# A nanobody against a Tsukamurella quinol monooxygenase

The target is a quinol monooxygenase from the bacterium Tsukamurella, or possibly one domain of it. Its site comprises a helical face, a strand and the loop that joins them.

Target sequence: MTVLVSAVVKPTAEGRAAVREAIATALPLVRQEPGCISYDAAENESEFFFIEQWASPEALKAHSSSPAFTAMVQAIGELLQEPLQVRTGLAL

Starting nanobody: QVQLVESGGGLVQAEGSLRLSCLVSGDWSSYFFIGWYRQAPGKQREFVARISLFGSTDYADSVRGRFTISKDNSKKTLYLQMGSLQPEDTAVYYCRLPGSDRYWGQGTQVTVSS

Co-folded model of the target and the binder:
């Protein structure tokens, strides 16, 4: 039932600071969403990435339309070099 | 590398319907959003609809309630069902992976006559 998620956000050089801020704003809000076990983001030289755990596929689906997630995606959507990439899977 | 090919455009009378398709070649399974944009003559491209990996949808206010975005993962195809078409919907419709200007289809023309 537990779902593991990884996501990659590759900002443009001009958009990096705005993307960082949008992610930082979203983190505490998403962590309070029903079924969020963990929601962590990191930044390296070229990208941001997320490592997430959700209690169920239903919780993850609800997250994908949540206010916090929707606001973050809206803020970053035109600041990326590449489209937002996500991988999901059931935990072994 | 992902390629996007639109089809299904054409000439239709006002109040009519059309269904657009976008065939996606390559591995699209990790891209979170896919959507439709349009460009009327002399106008900038504008957002029409998008669907997420998990099926959540978002629409421009001008098409909400008249258009429906959907996808069929087994056929790697994105759809736009357009109903109650008006002359103002006349445009070239593009399939796009949002977030980059590199992932646009070639477009399909929709012409709505009065």
């Amino acid at each position: 039932m537990t779902v593991l998620v990884s996501a990659v956000v590759k900002p443009t050089a001009e958009g990096r600071a705005a993307v960082r801020e949008a992610i930082a704003t979203a983190l505490p809000l998403v962590r309070q969403e029903p079924g969020c076990i963990s929601y962590d983001a990191a930044e390296n030289e070229s990208e941001f990435f997320f490592i997430e755990q959700w209690a169920s596929p239903e919780a993850l689906k609800a997250h994908s339309s949540s206010p916090a997630f929707t606001a973050m995606v809206q803020a970053i959507g035109e600041l990326l070099q590449e489209p937002l990439q996500v991988r999901t899977g059931l935990a072994l | 590398q992902v390629q996007l090919v639109e089809s299904g455009g054409g000439l239709v009378q006002a109040e009519g319907s059309l269904r657009l398709s976008c065939l996606v070649s390559g591995d699209w399974s990790s891209y979170f959003f896919i959507g439709w944009y349009r460009q009327a003559p002399g106008k900038q491209r504008e957002f029409v609809a998008r669907i997420s990996l998990f099926g959540s949808t978002d629409y421009a206010d001008s098409v909400r309630g008249r258009f429906t975005i959907s996808k069929d993962n087994s056929k790697k195809t994105l759809y736009l069902q357009m109903g109650s078409l008006q002359p103002e919907d006349t445009a070239v419709y593009y399939c796009r992976l949002p977030g980059s200007d590199r992932y646009w289809g070639q477009g399909t023309q929709v012409t709505v006559s009065s």

Residues are numbered sequentially along each chain, without an antibody numbering scheme. No binding measurements enter this account; every structure and outcome is computed. Each mutant is compared with the parent sequence, meaning the best design up to that point.

## The strand and the helical face

The first mutant changes binder Tyr31 to Ser and Leu97 to Tyr. Both original residues rest on target Pro83, and Tyr31 also covers Gln85. Predicted binding deteriorates sharply against the parent sequence, and no reliable complex emerges. Serine may leave the proline uncovered, or tyrosine may crowd it.

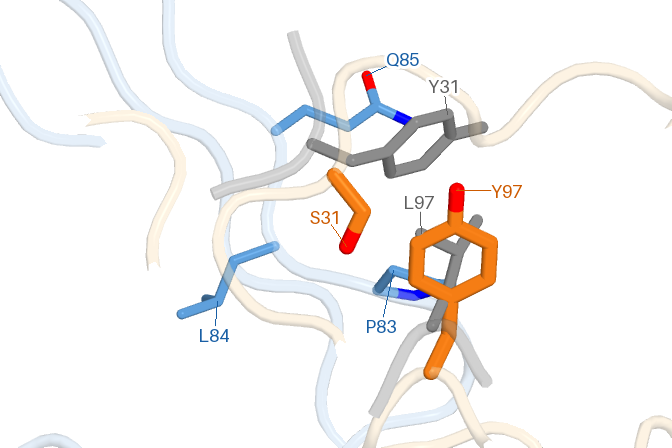
Tyr31 to Ser and Leu97 to Tyr near target Pro83, Leu84 and Gln85, with old side chains gray, new ones orange and target residues blue. Dashes in these pictures mark polar contacts in a single prediction; the text follows the consensus of the predictions, so the two can differ.

In the binder's CDR2, Ser52 goes to His and Phe54 to Ile. The serine grazes target Ser64, while the phenyl ring lies against Leu60, Ser64 and Thr88. Modelled binding is severely impaired, and the binder's placement becomes uncertain. Branched isoleucine may be unable to replace a broad, flat ring, though histidine could also interfere.

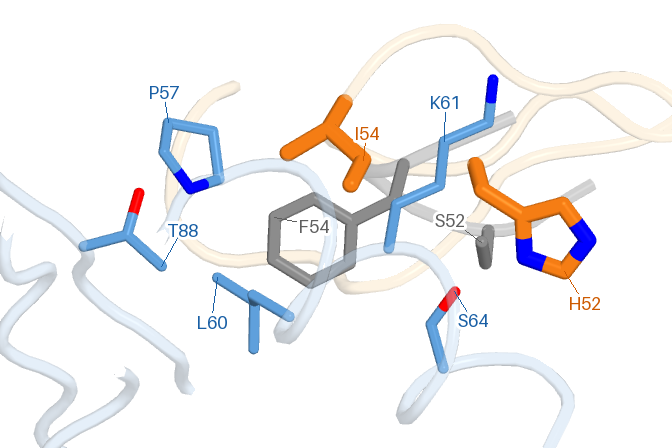
Ser52 to His and Phe54 to Ile near target Leu60, Lys61, Ser64 and Thr88.

Binder Phe54 to Asp alters the same ring, this time with Pro98 to Gly, at a CDR3 residue that skims target Pro83 and Leu84. Predicted binding is judged far worse, with no trustworthy geometry. A carboxylate beside target Leu60 would be costly to strip of water, and glycine may loosen the loop.

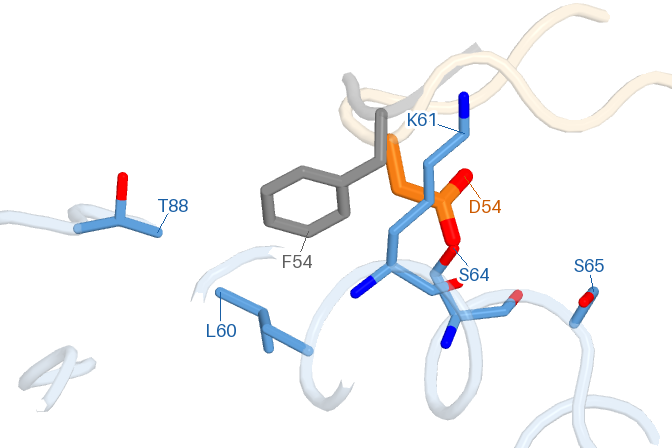
Phe54 to Asp, laid onto the parent's pose, near target Leu60, Ser64 and Thr88.

The next mutant pairs binder Phe32 to Pro with Pro98 to Glu. Pro98 is peripheral, whereas Phe32 nestles among target Phe69, Leu84 and Val86 and hydrogen-bonds to Leu84, backbone to backbone. With these swaps, computed binding weakens greatly and the docking is unresolved. Proline has neither an aromatic ring nor a backbone NH, so it could disrupt both interactions.

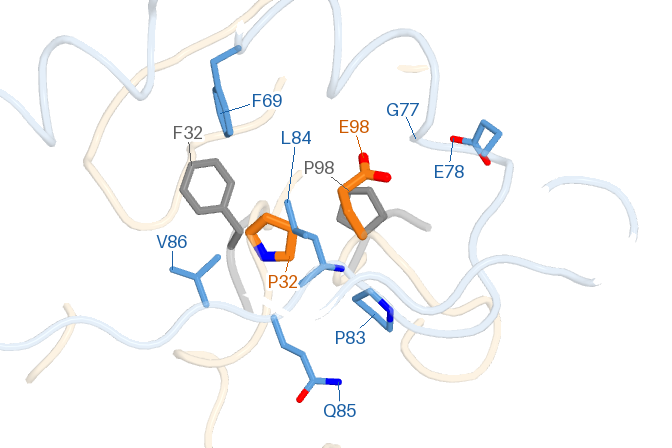
Phe32 to Pro and Pro98 to Glu, laid onto the parent's pose, near target Phe69, Pro83, Leu84 and Val86.

Binder Phe33 to Asp and Tyr103 to Asp replace a ring touching target Val73 and another that covers Pro83 and hydrogen-bonds to Glu82. The predicted verdict is much reduced binding, without a dependable structure. Both swaps put charge against nonpolar surface, and Asp103 may also repel Glu82.

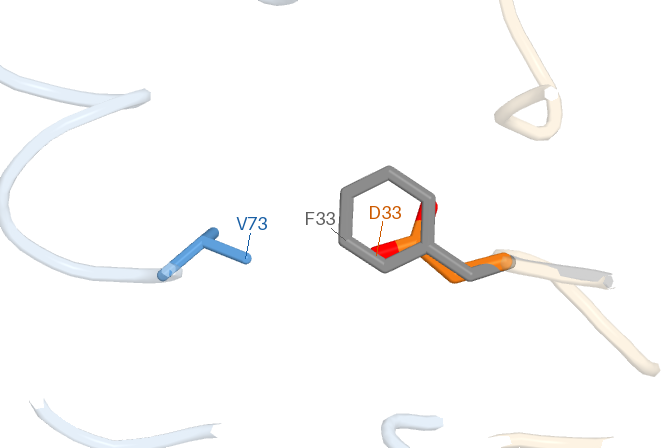
Phe33 to Asp, laid onto the parent's pose, beside target Val73.

## The loop and its flanks

Binder Leu97 to Trp and Tyr103 to Leu change two neighbors of target Pro83, the latter also a partner of Glu82. It would seem that they leave predicted affinity far lower, and no credible arrangement is found. Tryptophan may be too bulky here, or leucine a poor substitute for a ring stacked against proline.

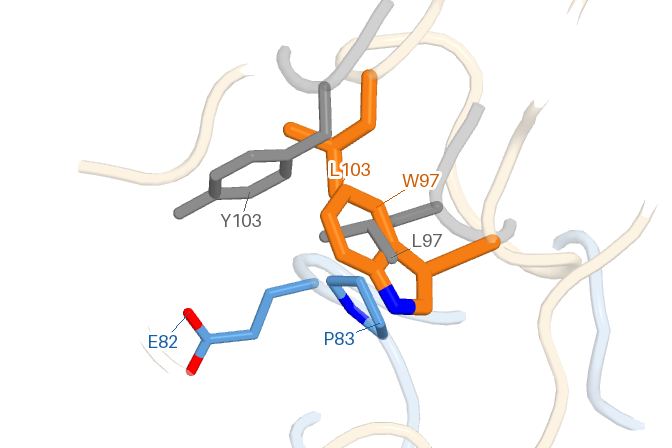
Leu97 to Trp and Tyr103 to Leu beside target Glu82 and Pro83.

Binder Ser52 to Asn and Asp101 to Arg involve little existing contact: the serine brushes target Ser64, and the aspartate has no lasting partner. Predicted binding improves greatly over the parent sequence. Asn52 hydrogen-bonds to Ser64, including its backbone, and Arg101 lies against target Glu78. Binder Phe32 also reaches Ser64, while Ser100 and Tyr103 settle against Pro83 and Glu82, respectively. The amide's longer reach and the charge reversal near an acidic loop may both help. This mutant becomes the parent sequence.

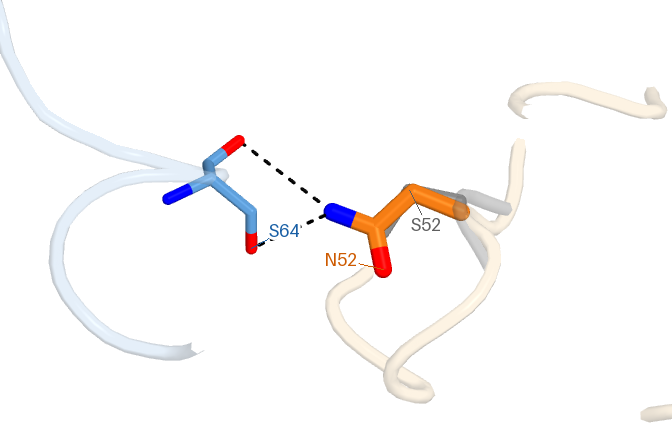
Ser52 to Asn beside target Ser64.

Binder Arg96 to Ile and Leu97 to Ile act on a salt bridge with target Glu78 and a contact with Pro83. Modelled binding is heavily impaired. Ile97 still meets Pro83, but Ile96 finds no partner. Binder Gly99 loses its backbone bond to target Leu80 and Tyr103 loses packing with Glu82, although Ser30 gains a hydrogen bond to Gln85. The salt bridge may help hold CDR3 in place.

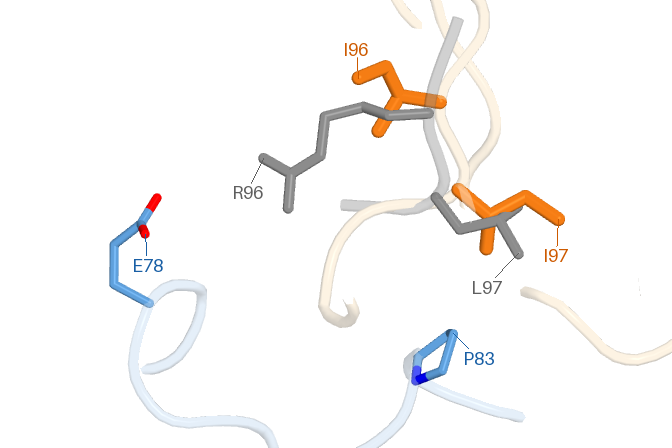
Arg96 to Ile and Leu97 to Ile beside target Glu78 and Pro83.

Next come binder Phe33 to Tyr, at the ring touching target Val73, and Gly99 to Leu, at the backbone link to Leu80. Predicted binding is judged better. Tyr33 keeps its contact, while Leu99 retains the backbone bond and adds a side chain among target Val73, Leu80 and Leu84. Binder Arg101 gains a salt bridge with Glu78. Covering this hydrophobic patch is the likeliest benefit, although neither swap is tested alone. Both enter the parent sequence.

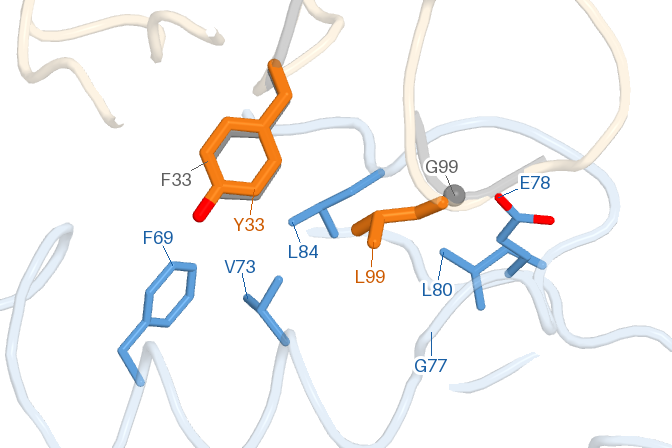
Phe33 to Tyr and Gly99 to Leu near target Val73, Leu80 and Leu84.

## The strand and the acidic loop

Binder Tyr31 to Arg and Leu53 to Asn replace the cover over target Pro83 and Gln85 and a contact with Val86. With this pair, computed binding weakens markedly. Arg31 only skims the stretch from Glu82 to Gln85, Asn53 makes no persistent contact, and binder Phe32 loses Ser64. Polar side chains appear to fit this surface less snugly.

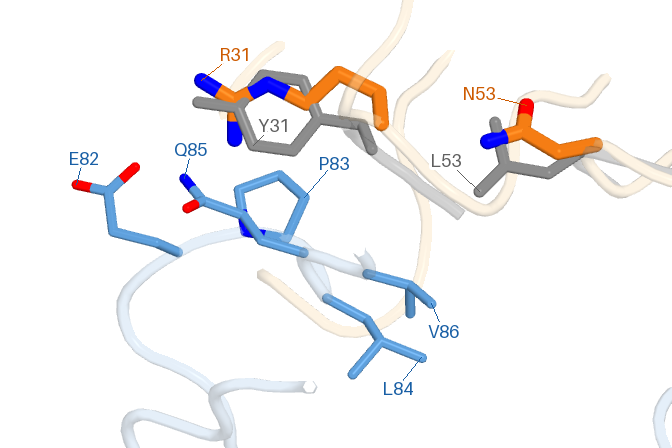
Tyr31 to Arg and Leu53 to Asn along target Glu82 to Val86.

The following mutant takes binder Ser100 to Arg and Arg101 to Tyr. The serine hydrogen-bonds to the backbone of target Leu80 and Gln81 and touches Glu82 and Pro83; the arginine pairs with Glu78. The predicted verdict is greatly reduced binding, with no settled placement. Arginine may not fit the serine's close quarters, and tyrosine forfeits a favorable charge.

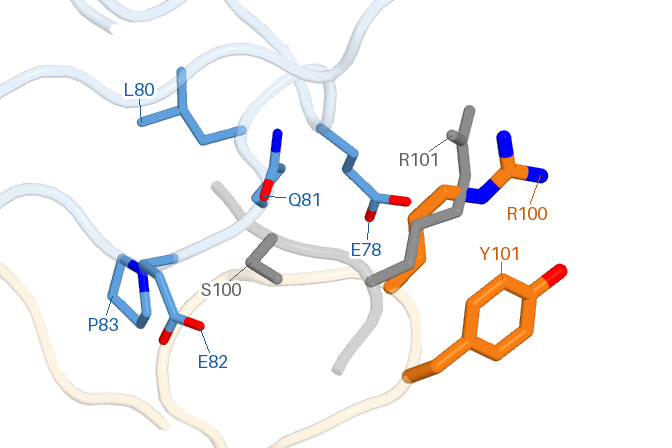
Ser100 to Arg and Arg101 to Tyr, laid onto the parent's pose, near target Glu78 and Leu80 to Pro83.

Binder Arg102 to Tyr and Tyr103 to Phe remove the groups that form a salt bridge and a hydrogen bond with target Glu82. It would seem that they leave predicted affinity higher. Tyr102 lies against Gln81, and Phe103 stays against Glu82 and Pro83. In CDR1, Asp27 and Ser30 gain hydrogen bonds to target Gln85, which Ser30 also nestles against. However, binder Ser100 loses its Gln81 bond and Glu82 contact, and Arg101 its salt bridge. The contacts do not clearly explain the gain, but exposed polar links to Glu82 appear dispensable. Both swaps join the parent sequence.

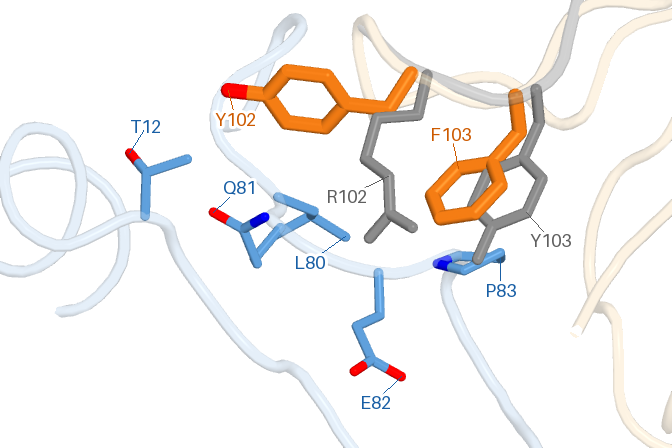
Arg102 to Tyr and Tyr103 to Phe near target Gln81, Glu82 and Pro83.

Binder Arg101 to Lys and Tyr102 to Lys change a residue now only brushing target Glu78 and Leu80, and the ring against Gln81. Predicted binding holds about steady. Lys101 meets Glu78, while Lys102 touches Gln81 and hydrogen-bonds to its backbone. Long, basic side chains seem acceptable along this edge, but the parent sequence is retained.

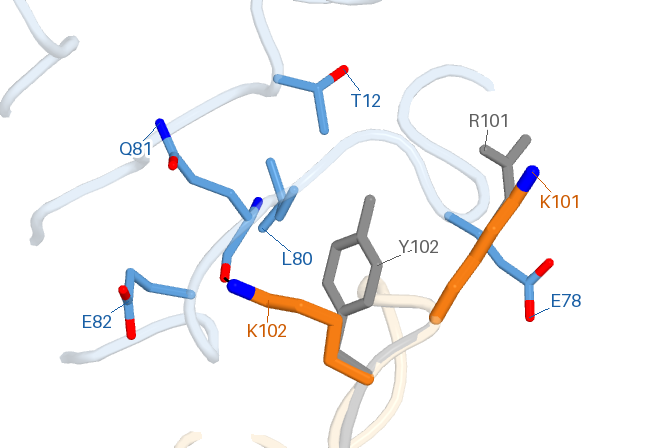
Arg101 to Lys and Tyr102 to Lys near target Glu78, Gln81 and Glu82.

## The helical face and the strand's edge

Binder Phe54 to Leu accompanies Arg101 to Tyr. The ring now spans target Leu60, Lys61, Ser64 and Thr88, while the arginine makes only glancing contact. Modelled binding is severely impaired, and no convincing complex forms. Hydrophobicity alone may not suffice at position 54, but Tyr101 has appeared in another poorly scoring mutant and could share the blame.

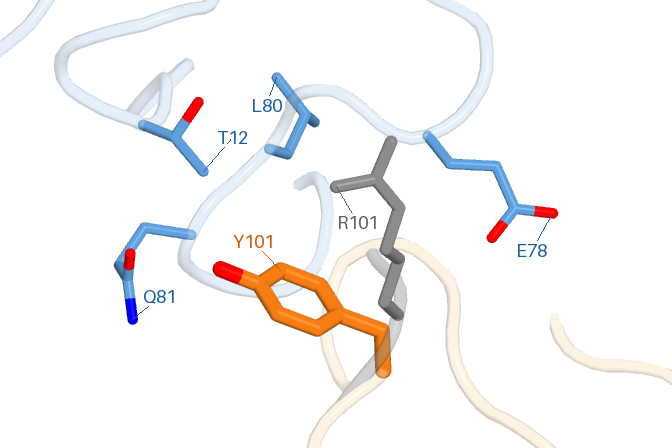
Arg101 to Tyr, laid onto the parent's pose, near target Glu78, Leu80 and Gln81.

Binder Phe54 to Glu revisits that ring alongside Ser56 to Asp, at a residue grazing target Lys61 and Ser64. Predicted binding is judged far worse, and the orientation is indeterminate. Any attraction to Lys61 apparently cannot repay the loss of aromatic surface.

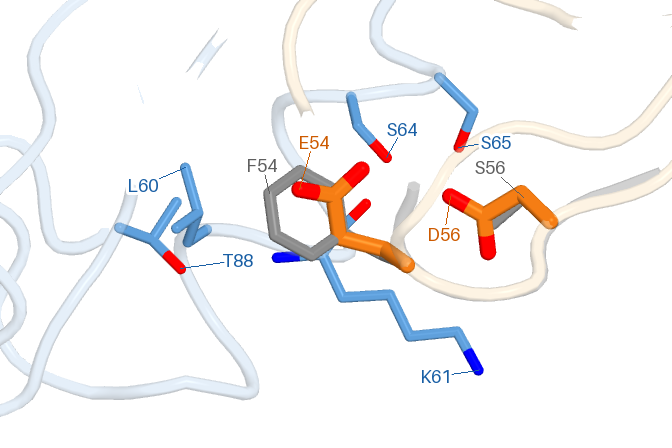
Phe54 to Glu and Ser56 to Asp, laid onto the parent's pose, near target Leu60, Lys61, Ser64 and Thr88.

Binder Tyr31 to Asn and Tyr102 to Asp remove rings from target Pro83 and Gln85 and from Gln81, respectively. With these swaps, computed binding weakens. Asn31 hydrogen-bonds to Gln85 but leaves Pro83, and Asp102 has no stable partner. Binder Ser100 regains Gln81 and Glu82, while Asp27 loses its bond to Gln85 and Ser30 its packing there. Lost coverage and an acid near Glu82 are both plausible costs.

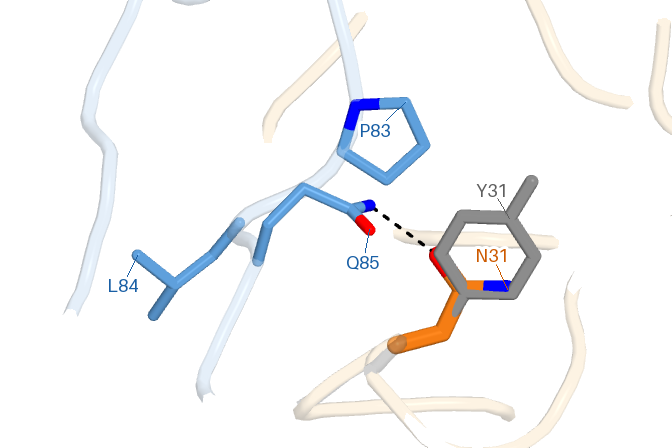
Tyr31 to Asn near target Pro83, Leu84 and Gln85.

Binder Phe32 to Leu and Leu53 to Ile reshape two residues against target Val86; the ring also meets Ser64, Phe69 and Leu84. The predicted verdict is reduced binding. Leu32 keeps its hydrophobic partners and backbone bond but misses Ser64, and Ile53 scarcely reaches Val86. Binder Ser100 again recovers Gln81 and Glu82, and Asp27 loses Gln85. Shape seems to matter even among nonpolar residues.

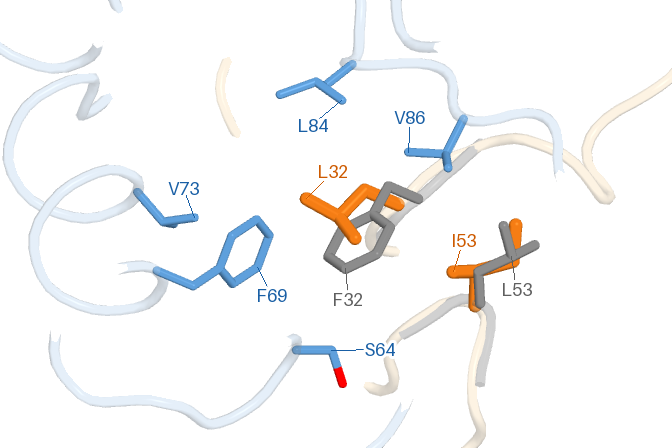
Phe32 to Leu and Leu53 to Ile near target Ser64, Phe69, Leu84 and Val86.

## What the site asks of a binder

The best design carries Phe33 to Tyr, Ser52 to Asn, Gly99 to Leu, Asp101 to Arg, Arg102 to Tyr and Tyr103 to Phe. It is predicted to bind far better than the starting nanobody, with a confidently modelled interface.

Final sequence: QVQLVESGGGLVQAEGSLRLSCLVSGDWSSYFYIGWYRQAPGKQREFVARINLFGSTDYADSVRGRFTISKDNSKKTLYLQMGSLQPEDTAVYYCRLPLSRYFWGQGTQVTVSS

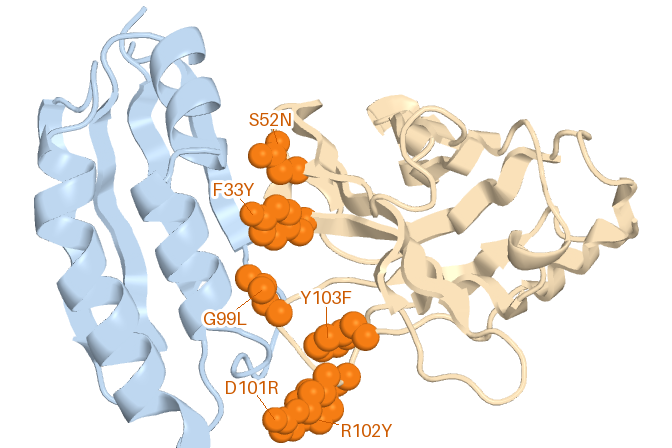
The final complex, with the target pale blue, the binder pale orange and the changed side chains as orange spheres.

The predictions favor a binder whose CDR1 backbone pairs with target Leu84 and Val86, and whose CDR3 backbone pairs with Leu79 and Leu80. Around these bonds they favor aromatic rings: binder positions 31 and 103 against target Pro83, 32 beside Phe69, 33 on Val73 and 54 beside Leu60. Leucine suits binder position 53 against Val86, 97 against Pro83 and 99 among Val73, Ile76, Leu80 and Leu84.

Among polar residues, they favor binder Asn52 facing target Ser64, Arg96 pairing with Glu78, a small Ser100, arginine or lysine at 101, and tyrosine or lysine at 102. Because the swaps come in pairs, each preference is an inference. The changes to avoid, on these predictions, are acids on hydrophobic patches or near the acidic loop, proline in the paired CDR1 backbone, bulky rings at binder position 97, and nonaromatic replacements for Phe54.